# Fitting a nanobody to an arginine-rich face of caspase 9

Arginine makes a demanding neighbor. Its tip is positively charged and costly to pull out of water, while its long stem can pack like a hydrophobic group. The site in this design run, a mostly helical surface of the apoptotic protease caspase 9, mixed several arginines with exposed nonpolar side chains and a couple of glutamates. A binder had to accommodate all of them at close quarters.

The target sequence: MDEADRRLLRRCRLRLVEELQVDQLWDALLSRELFRPHMIEDIQRAGSGSRRDQARQLIIDLETRGSQALPLFISCLEDTGQDMLASFLRTNRCS

The starting binder, a nanobody of 119 residues: ELQLVESGGGLVQAGGSLTVSCAASGDIFSIDNMGWSRQAPGKERELVAEIFDDGSTDYADTVKGRFTISRDNAKNTLYLQMNSLKPEDTAMYYCAADATPGGIIGFHWGQGTQVTVSG

Co-folded model of the target and the binder:
């Protein structure tokens, strides 16, 4: 992930951790090949296994997923009807 | 270790105003973004206001124009001024901070302060 996208994710982390519906994302993340199955399993078990712990771990691990990680993640949000979070990330990419 | 302690909650009448505050203390290395989330009984927690490290702010549509977030960096204190309060604003209000102590990314939340709007 390039430095600009990494800075965007870090700027948006508070809102993402609070609002992300991770339970709806797993199939989209696999389908778009953003994560491999064992990586999904590790994210799902993070911390207490709560939605917020899973969301936090997903955002951390997303930084490791290559140059297309952020665009693919935004597409996963749109695939799952999380259009407000997708729009939020796109708007903040112009900073 | 970073600690966040909220205060200033209470009972107010609809149409009233209240300021809640959040004091950050302990091992404060770096605090980037801060925000206020709320959780009403039987509902999910929602982020209502955020202040970024550059001083810019963002608000949920449900509170825009009524709530004002601010930060006093000298006191390490976050504020939420709530005006024109409605019964729907009744919730536990939580302070959140995106802190990076020693290069480790960390999110911190307080224990919350109850705001009850009668009406």
């Amino acid at each position: 992930m390039d430095e600009a996208d990494r800075r965007l994710l870090r700027r948006c982390r508070l809102r993402l951790v609070e609002e992300l519906q991770v339970d709806q994302l797993w199939d989209a993340l696999l389908s778009r090949e953003l994560f491999r199955p064992h990586m999904i399993e590790d994210i799902q078990r993070a911390g207490s296994g709560s939605r917020r712990d899973q969301a936090r771990q997903l955002i951390i691990d997303l930084e490791t997923r290559g140059s297309q990680a952020l665009p693919l993640f935004i597409s996963c949000l749109e695939d799952t009807g999380q259009d407000m979070l997708a729009s939020f990330l796109r708007t903040n990419r112009c900073s | 270790e970073l600690q966040l302690v909220e205060s200033g909650g209470g009972l107010v009448q609809a149409g009233g105003s209240l300021t809640v505050s959040c004091a950050a203390s302990g091992d404060i290395f770096s605090i980037d973004n801060m925000g206020w989330s709320r959780q009403a009984p039987g509902k999910e927690r929602e982020l209502v206001a955020e202040i970024f490290d550059d001083g810019s702010t963002d608000y949920a549509d449900t509170v825009k124009g009524r709530f004002t977030i601010s930060r006093d960096n000298a006191k390490n204190t976050l504020y939420l001024q709530m005006n024109s309060l409605k019964p729907e604003d009744t919730a536990m209000y939580y302070c959140a901070a995106d802190a990076t102590p020693g290069g480790i990314i960390g999110f911190h939340w307080g224990q919350g302060t109850q705001v009850t709007v009668s009406g």

All structures and changes in binding described here were predicted by computer, and none was measured in an experiment. Residues are numbered sequentially along each chain, without an antibody numbering scheme. A script chose the mutations, and each trial was built on and compared with the current lead, the best design up to that point.

In the starting model, the binder's CDR1 and CDR2 loops met target R11, with CDR2 also reaching L14 and R15. CDR3 lay against target R13, L14, V17 and R56, and the binder's framework added contacts with target L14, R15 and R52.

## CDR3 and its neighbors around target R13

Trial 1 changed I to Q at position 105, in CDR3, and the predicted effect was neutral. The isoleucine had rested against target R13 and made a backbone hydrogen bond to target R56, whereas glutamine only grazed target R13 and I60. Those original contacts therefore seemed dispensable. With nothing gained, the starting design remained the current lead.

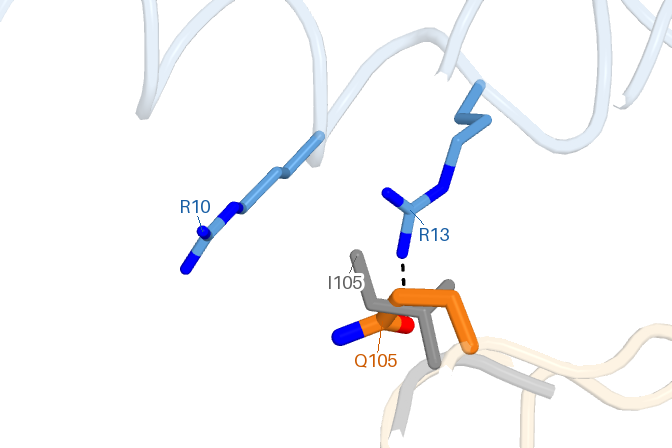
I to Q at binder position 105, with the old side chain in gray, the new one in orange, and target R10 and R13 in blue. The close-ups each come from a single predicted structure, whose polar contacts are dashed; the text goes by what most predictions agree on, which may be fewer bonds.

Next door, trial 2 swapped I to L at position 104, again with a neutral predicted effect. Neither isomer kept a steady contact with the target. Binder I105 lost its packing against target R13, another sign that this contact counted for little. The mutation was not kept.

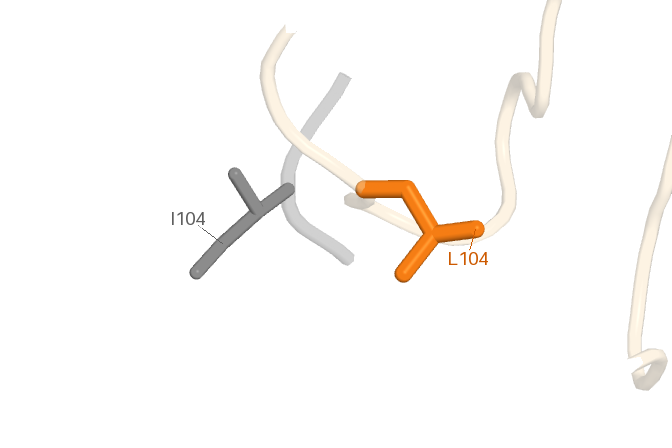
I to L at binder position 104, with the old binder laid onto the new pose and no target residue near enough to draw.

Trial 3 combined F to S at position 29, S to D at position 56, D to S at position 98 and F to L at position 107. The predicted effect was strongly negative, and the binder could no longer be placed reliably. In the current lead, binder F29 had no lasting contact, S56 hydrogen-bonded to target R11, and D98 formed a salt bridge with target R13. Binder F107 lay across target R13, L14, V17 and R56. With all three loops altered, no single mutation could be blamed.

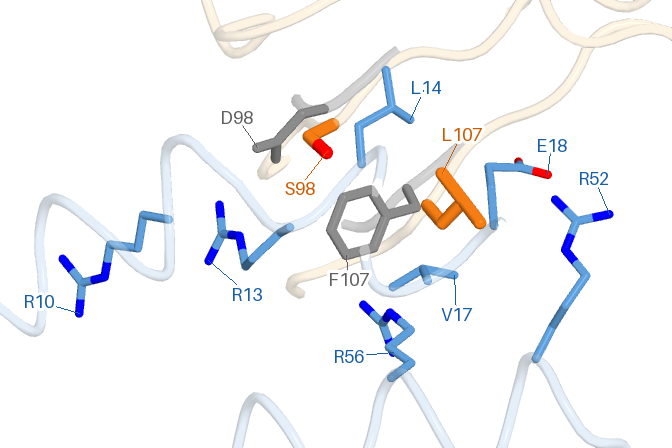
F to L at binder position 107 and D to S at position 98, laid onto the earlier pose near target R13, L14, V17 and R56.

Trial 4 made M to L at position 34, G to I at position 35, S to N at position 56 and I to V at position 105, for a sharply negative predicted effect. Binder M34 and G35, in CDR1, had only brushed target L14, while the other two residues had met target R11, R13 and R56. Putting a branched side chain where glycine had none might have caused crowding, but the variant gave no trustworthy pose in which to check.

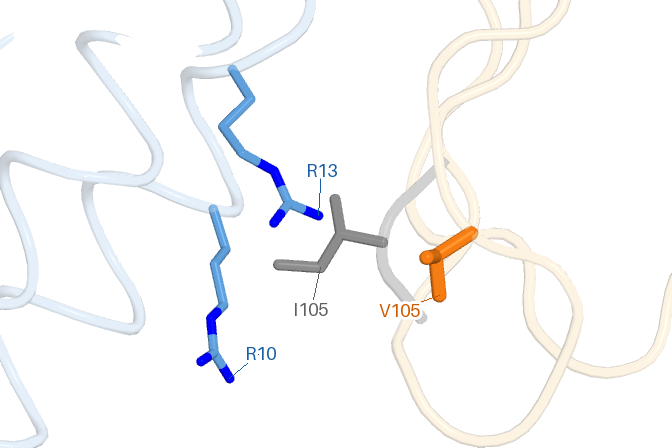
I to V at binder position 105, overlaid on the earlier pose with target R10 and R13.

## CDR2 against target R11

Trial 5 changed only F to L at position 52, and its predicted effect was negative. The binder's phenylalanine had packed against target R11, and with leucine the docking became uncertain. An aromatic ring offers arginine a flat, electron-rich face, which a smaller aliphatic side chain probably could not replace.

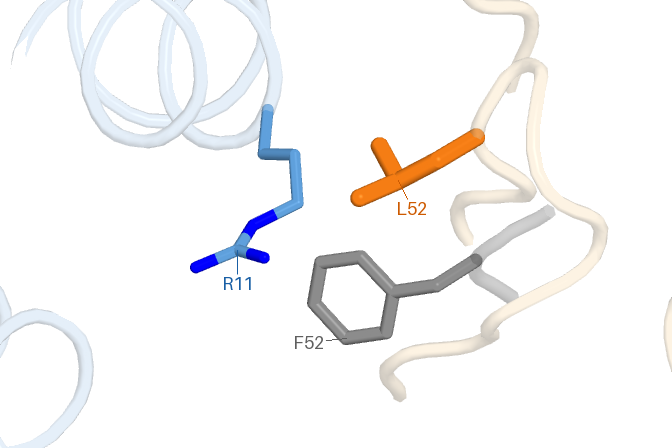
F to L at binder position 52, beside target R11.

## CDR1 and CDR3 along the target helix

In trial 6, the mutations were D to N at position 32, D to S at position 98, A to S at position 99 and G to Y at position 102. Together they had a large negative predicted effect and left no dependable pose. Of these binder residues, only D98 had held a steady contact, its salt bridge to target R13. That made it a suspect, though the other changes could have contributed.

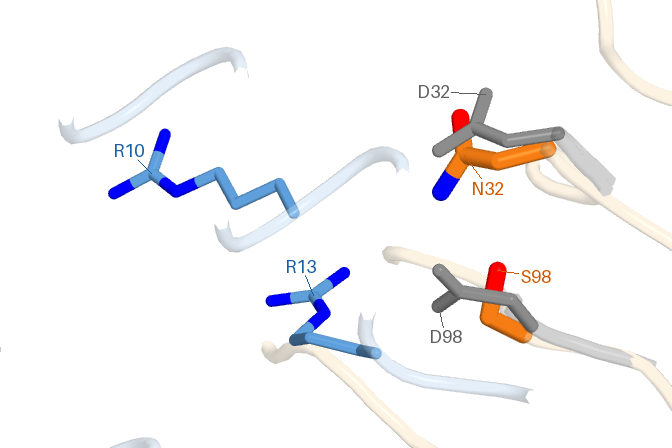
D to S at binder position 98 and D to N at position 32, laid onto the earlier pose with target R10 and R13.

Trial 7 tested F to L at position 107 alone, and the predicted effect was neutral. Of the ring's four target partners, R13, L14, V17 and R56, leucine retained only V17. Binder I105 also slipped off target R13. The current lead stayed the same, but this tolerance suggested that the leucine alone did not explain trial 3.

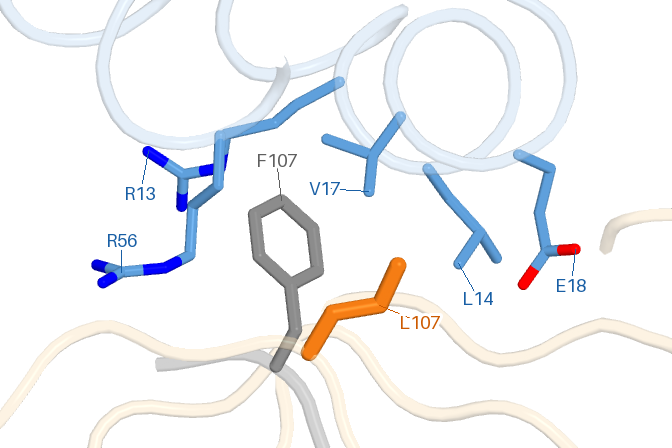
F to L at binder position 107, among target R13, L14, V17, E18 and R56.

Trial 8 brought together S to T at position 56, A to R at position 96, D to E at position 98 and I to L at position 105. The predicted effect was heavily negative, with no clear placement of the binder. Its small A96 had sat against target L14, where a long, positive arginine might fit poorly. Glutamate kept the charge at position 98, but its extra length could have upset the bridge to target R13. The trial could not separate these possibilities from the other two swaps.

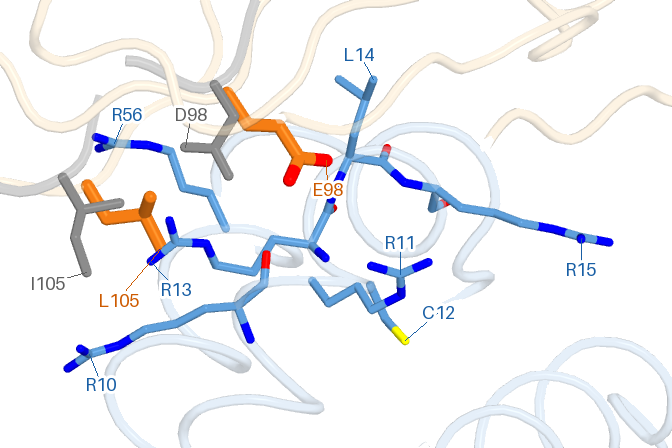
I to L at binder position 105 and D to E at position 98, overlaid on the earlier pose with target R10 through R15 and R56.

A single mutation, D to G at position 98, gave trial 9 a strongly negative predicted effect. It removed the carboxylate that had paired with target R13, and no convincing complex emerged. Glycine may also have loosened CDR3, but a lost salt bridge would fit both this result and the two earlier variants with serine here.

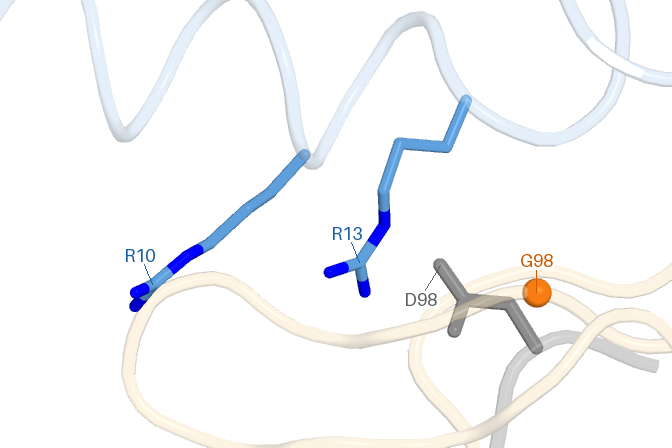
D to G at binder position 98, laid onto the earlier pose beside target R10 and R13.

Trial 10 changed N to W at position 33, in CDR1. Here too the predicted effect was negative by a wide margin. The asparagine had hydrogen-bonded to the backbone of target R11, while the tryptophan variant had no reliable pose. Reaching a backbone takes a close approach, which probably left too little room for so large a ring. The starting design was still the current lead.

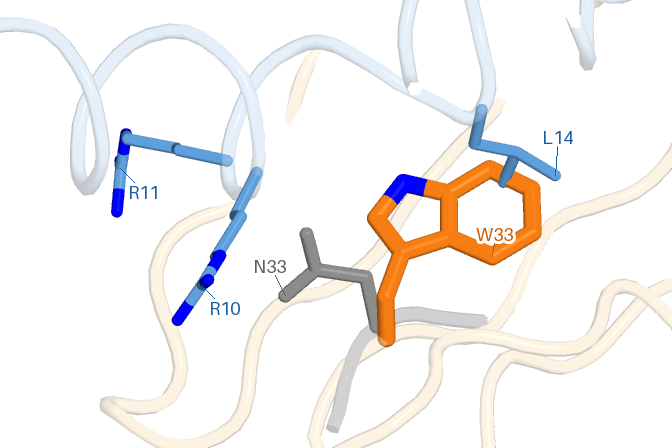
N to W at binder position 33, overlaid on the earlier pose with target R10, R11 and L14.

## The rim near target R10 and R13

Trial 11 combined F to S at position 29, D to N at position 32, T to E at position 100 and I to L at position 104. The predicted effect was strongly positive, and all four mutations passed into the current lead.

None of the original residues had made a steady target contact, and S29 and L104 still made none. Binder N32 lightly touched target R10 and R13. Binder E100, in CDR3, formed salt bridges with both arginines and packed against R13, while binder D98 gained packing on R13 as well. An extra carboxylate beside two positive charges was the most plausible source of the gain, but it was never tested alone, so the credit belonged to the set.

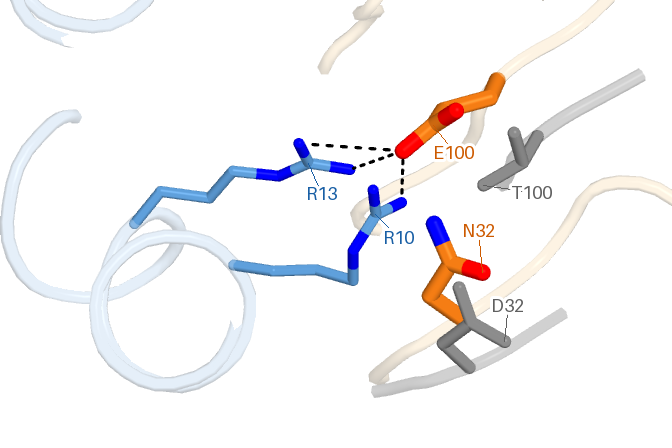
T to E at binder position 100 and D to N at position 32, with target R10 and R13.

## The patch around target L14

Working from this design, trial 12 changed F to M at position 107, with a negative predicted effect. Methionine held none of the ring's contacts with target R13, L14, V17 and R56. Binder A96 also came away from target L14, and binder D98 lost its packing on target R13. Since leucine had been tolerated, a ring did not appear essential. Flexible methionine may simply have settled less well against target V17, although the two swaps were made in different backgrounds.

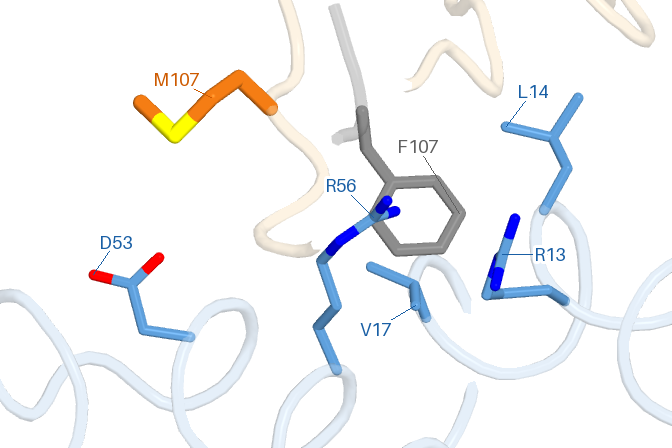
F to M at binder position 107, among target R13, L14, V17, D53 and R56.

Trial 13 reversed a charge in CDR2, E to K at position 50, and the predicted effect was severely negative. The glutamate had packed against target L14 without forming a salt bridge to the target, and the lysine variant could not be docked with confidence. One reasonable inference was that a positive charge was unwelcome so near target R11 and R15.

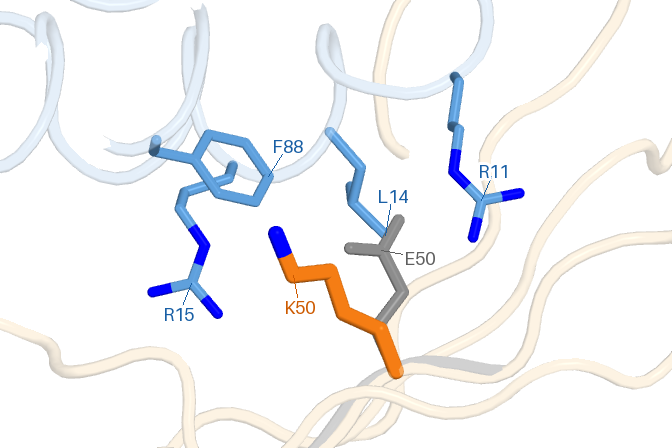
E to K at binder position 50, laid onto the earlier pose with target R11, L14, R15 and F88.

## CDR3 between target R56 and R13

For G to S at position 106, in trial 14, the predicted effect was positive, and the serine joined the current lead. Both residues merely skimmed target R56, so the contacts did not explain the gain. Serine may have made the loop less flexible.

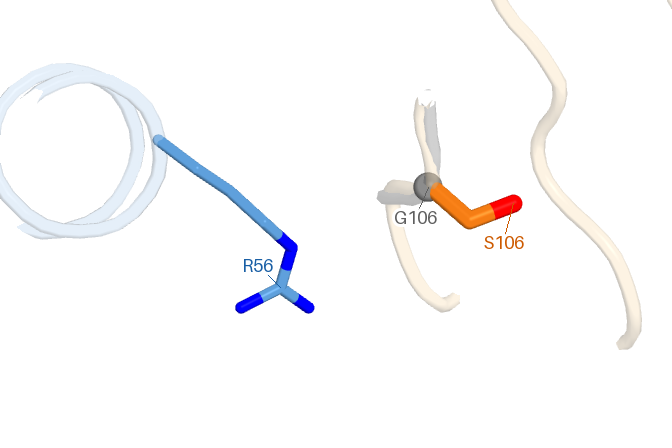
G to S at binder position 106, beside target R56.

Trial 15 isolated D to S at position 98, which had a strongly negative predicted effect. Aspartate had both packed against target R13 and paired with its charge, and with serine the pose became unreliable. Binder E100 apparently could not stand in for it, despite engaging the same arginine.

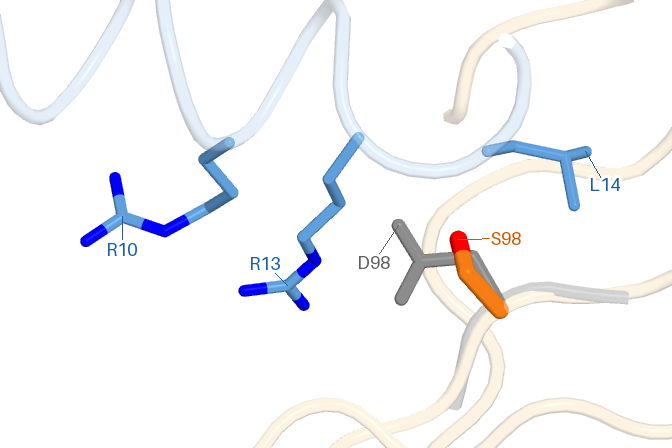
D to S at binder position 98, overlaid on the earlier pose with target R10, R13 and L14.

Trial 16 made D to I at position 98, G to D at position 102, S to T at position 106 and F to L at position 107. A large negative predicted effect followed, again without a credible pose. Binder G102 had made no steady contact and S106 only a faint one, whereas F107 had spanned four target residues. Losing the bridge from binder D98 to target R13 was the likeliest cause, given trials 9 and 15, though the other mutations could not be cleared.

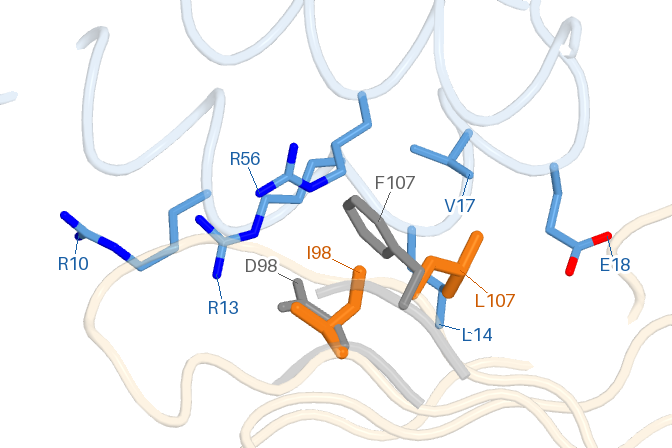
F to L at binder position 107 and D to I at position 98, laid onto the earlier pose near target R13, L14, V17 and R56.

## The interface as a whole

The best design came from trial 14, and its predicted binding was far better than that of the start. It carried F to S at position 29, D to N at position 32, T to E at position 100, I to L at position 104 and G to S at position 106.

Its sequence: ELQLVESGGGLVQAGGSLTVSCAASGDISSINNMGWSRQAPGKERELVAEIFDDGSTDYADTVKGRFTISRDNAKNTLYLQMNSLKPEDTAMYYCAADAEPGGLISFHWGQGTQVTVSG

The interface was modelled with moderate confidence. In this model, binder E100 bridged to target R13 but no longer to R10. In the framework, binder L47 made a backbone hydrogen bond to target E19, and binder W109 lay against target V17, E18 and R52, with a hydrogen bond to E18. Binder R45 still sat near the like charge of target R52, a pairing no trial addressed.

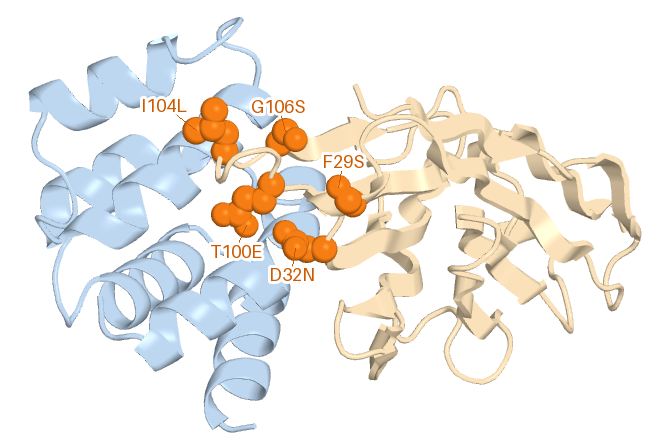
The whole final complex, with the target in pale blue, the binder in pale orange and the side chains that differ from the start as orange spheres.

Overall, the predictions favored a binder that met this target's arginines with acidic side chains and close packing. The clearest preference was for aspartate at binder position 98, facing target R13. Single mutations also supported an aromatic ring at position 52 and a compact hydrogen-bonding residue at position 33, both against target R11, along with glutamate at position 50. Binder D54 and D58 bridged to target R11 and R15 but went untested. At the rim, the predictions favored serine at position 106 and the set of mutations that included glutamate at position 100.

Binder positions 104 and 105 allowed some variation, and position 107 accepted phenylalanine or leucine against target V17. The changes to avoid, by these predictions, were removing the acid at position 98, putting a positive charge at 50, crowding 33 with a bulky ring, trading the ring at 52 for leucine, and placing methionine at 107.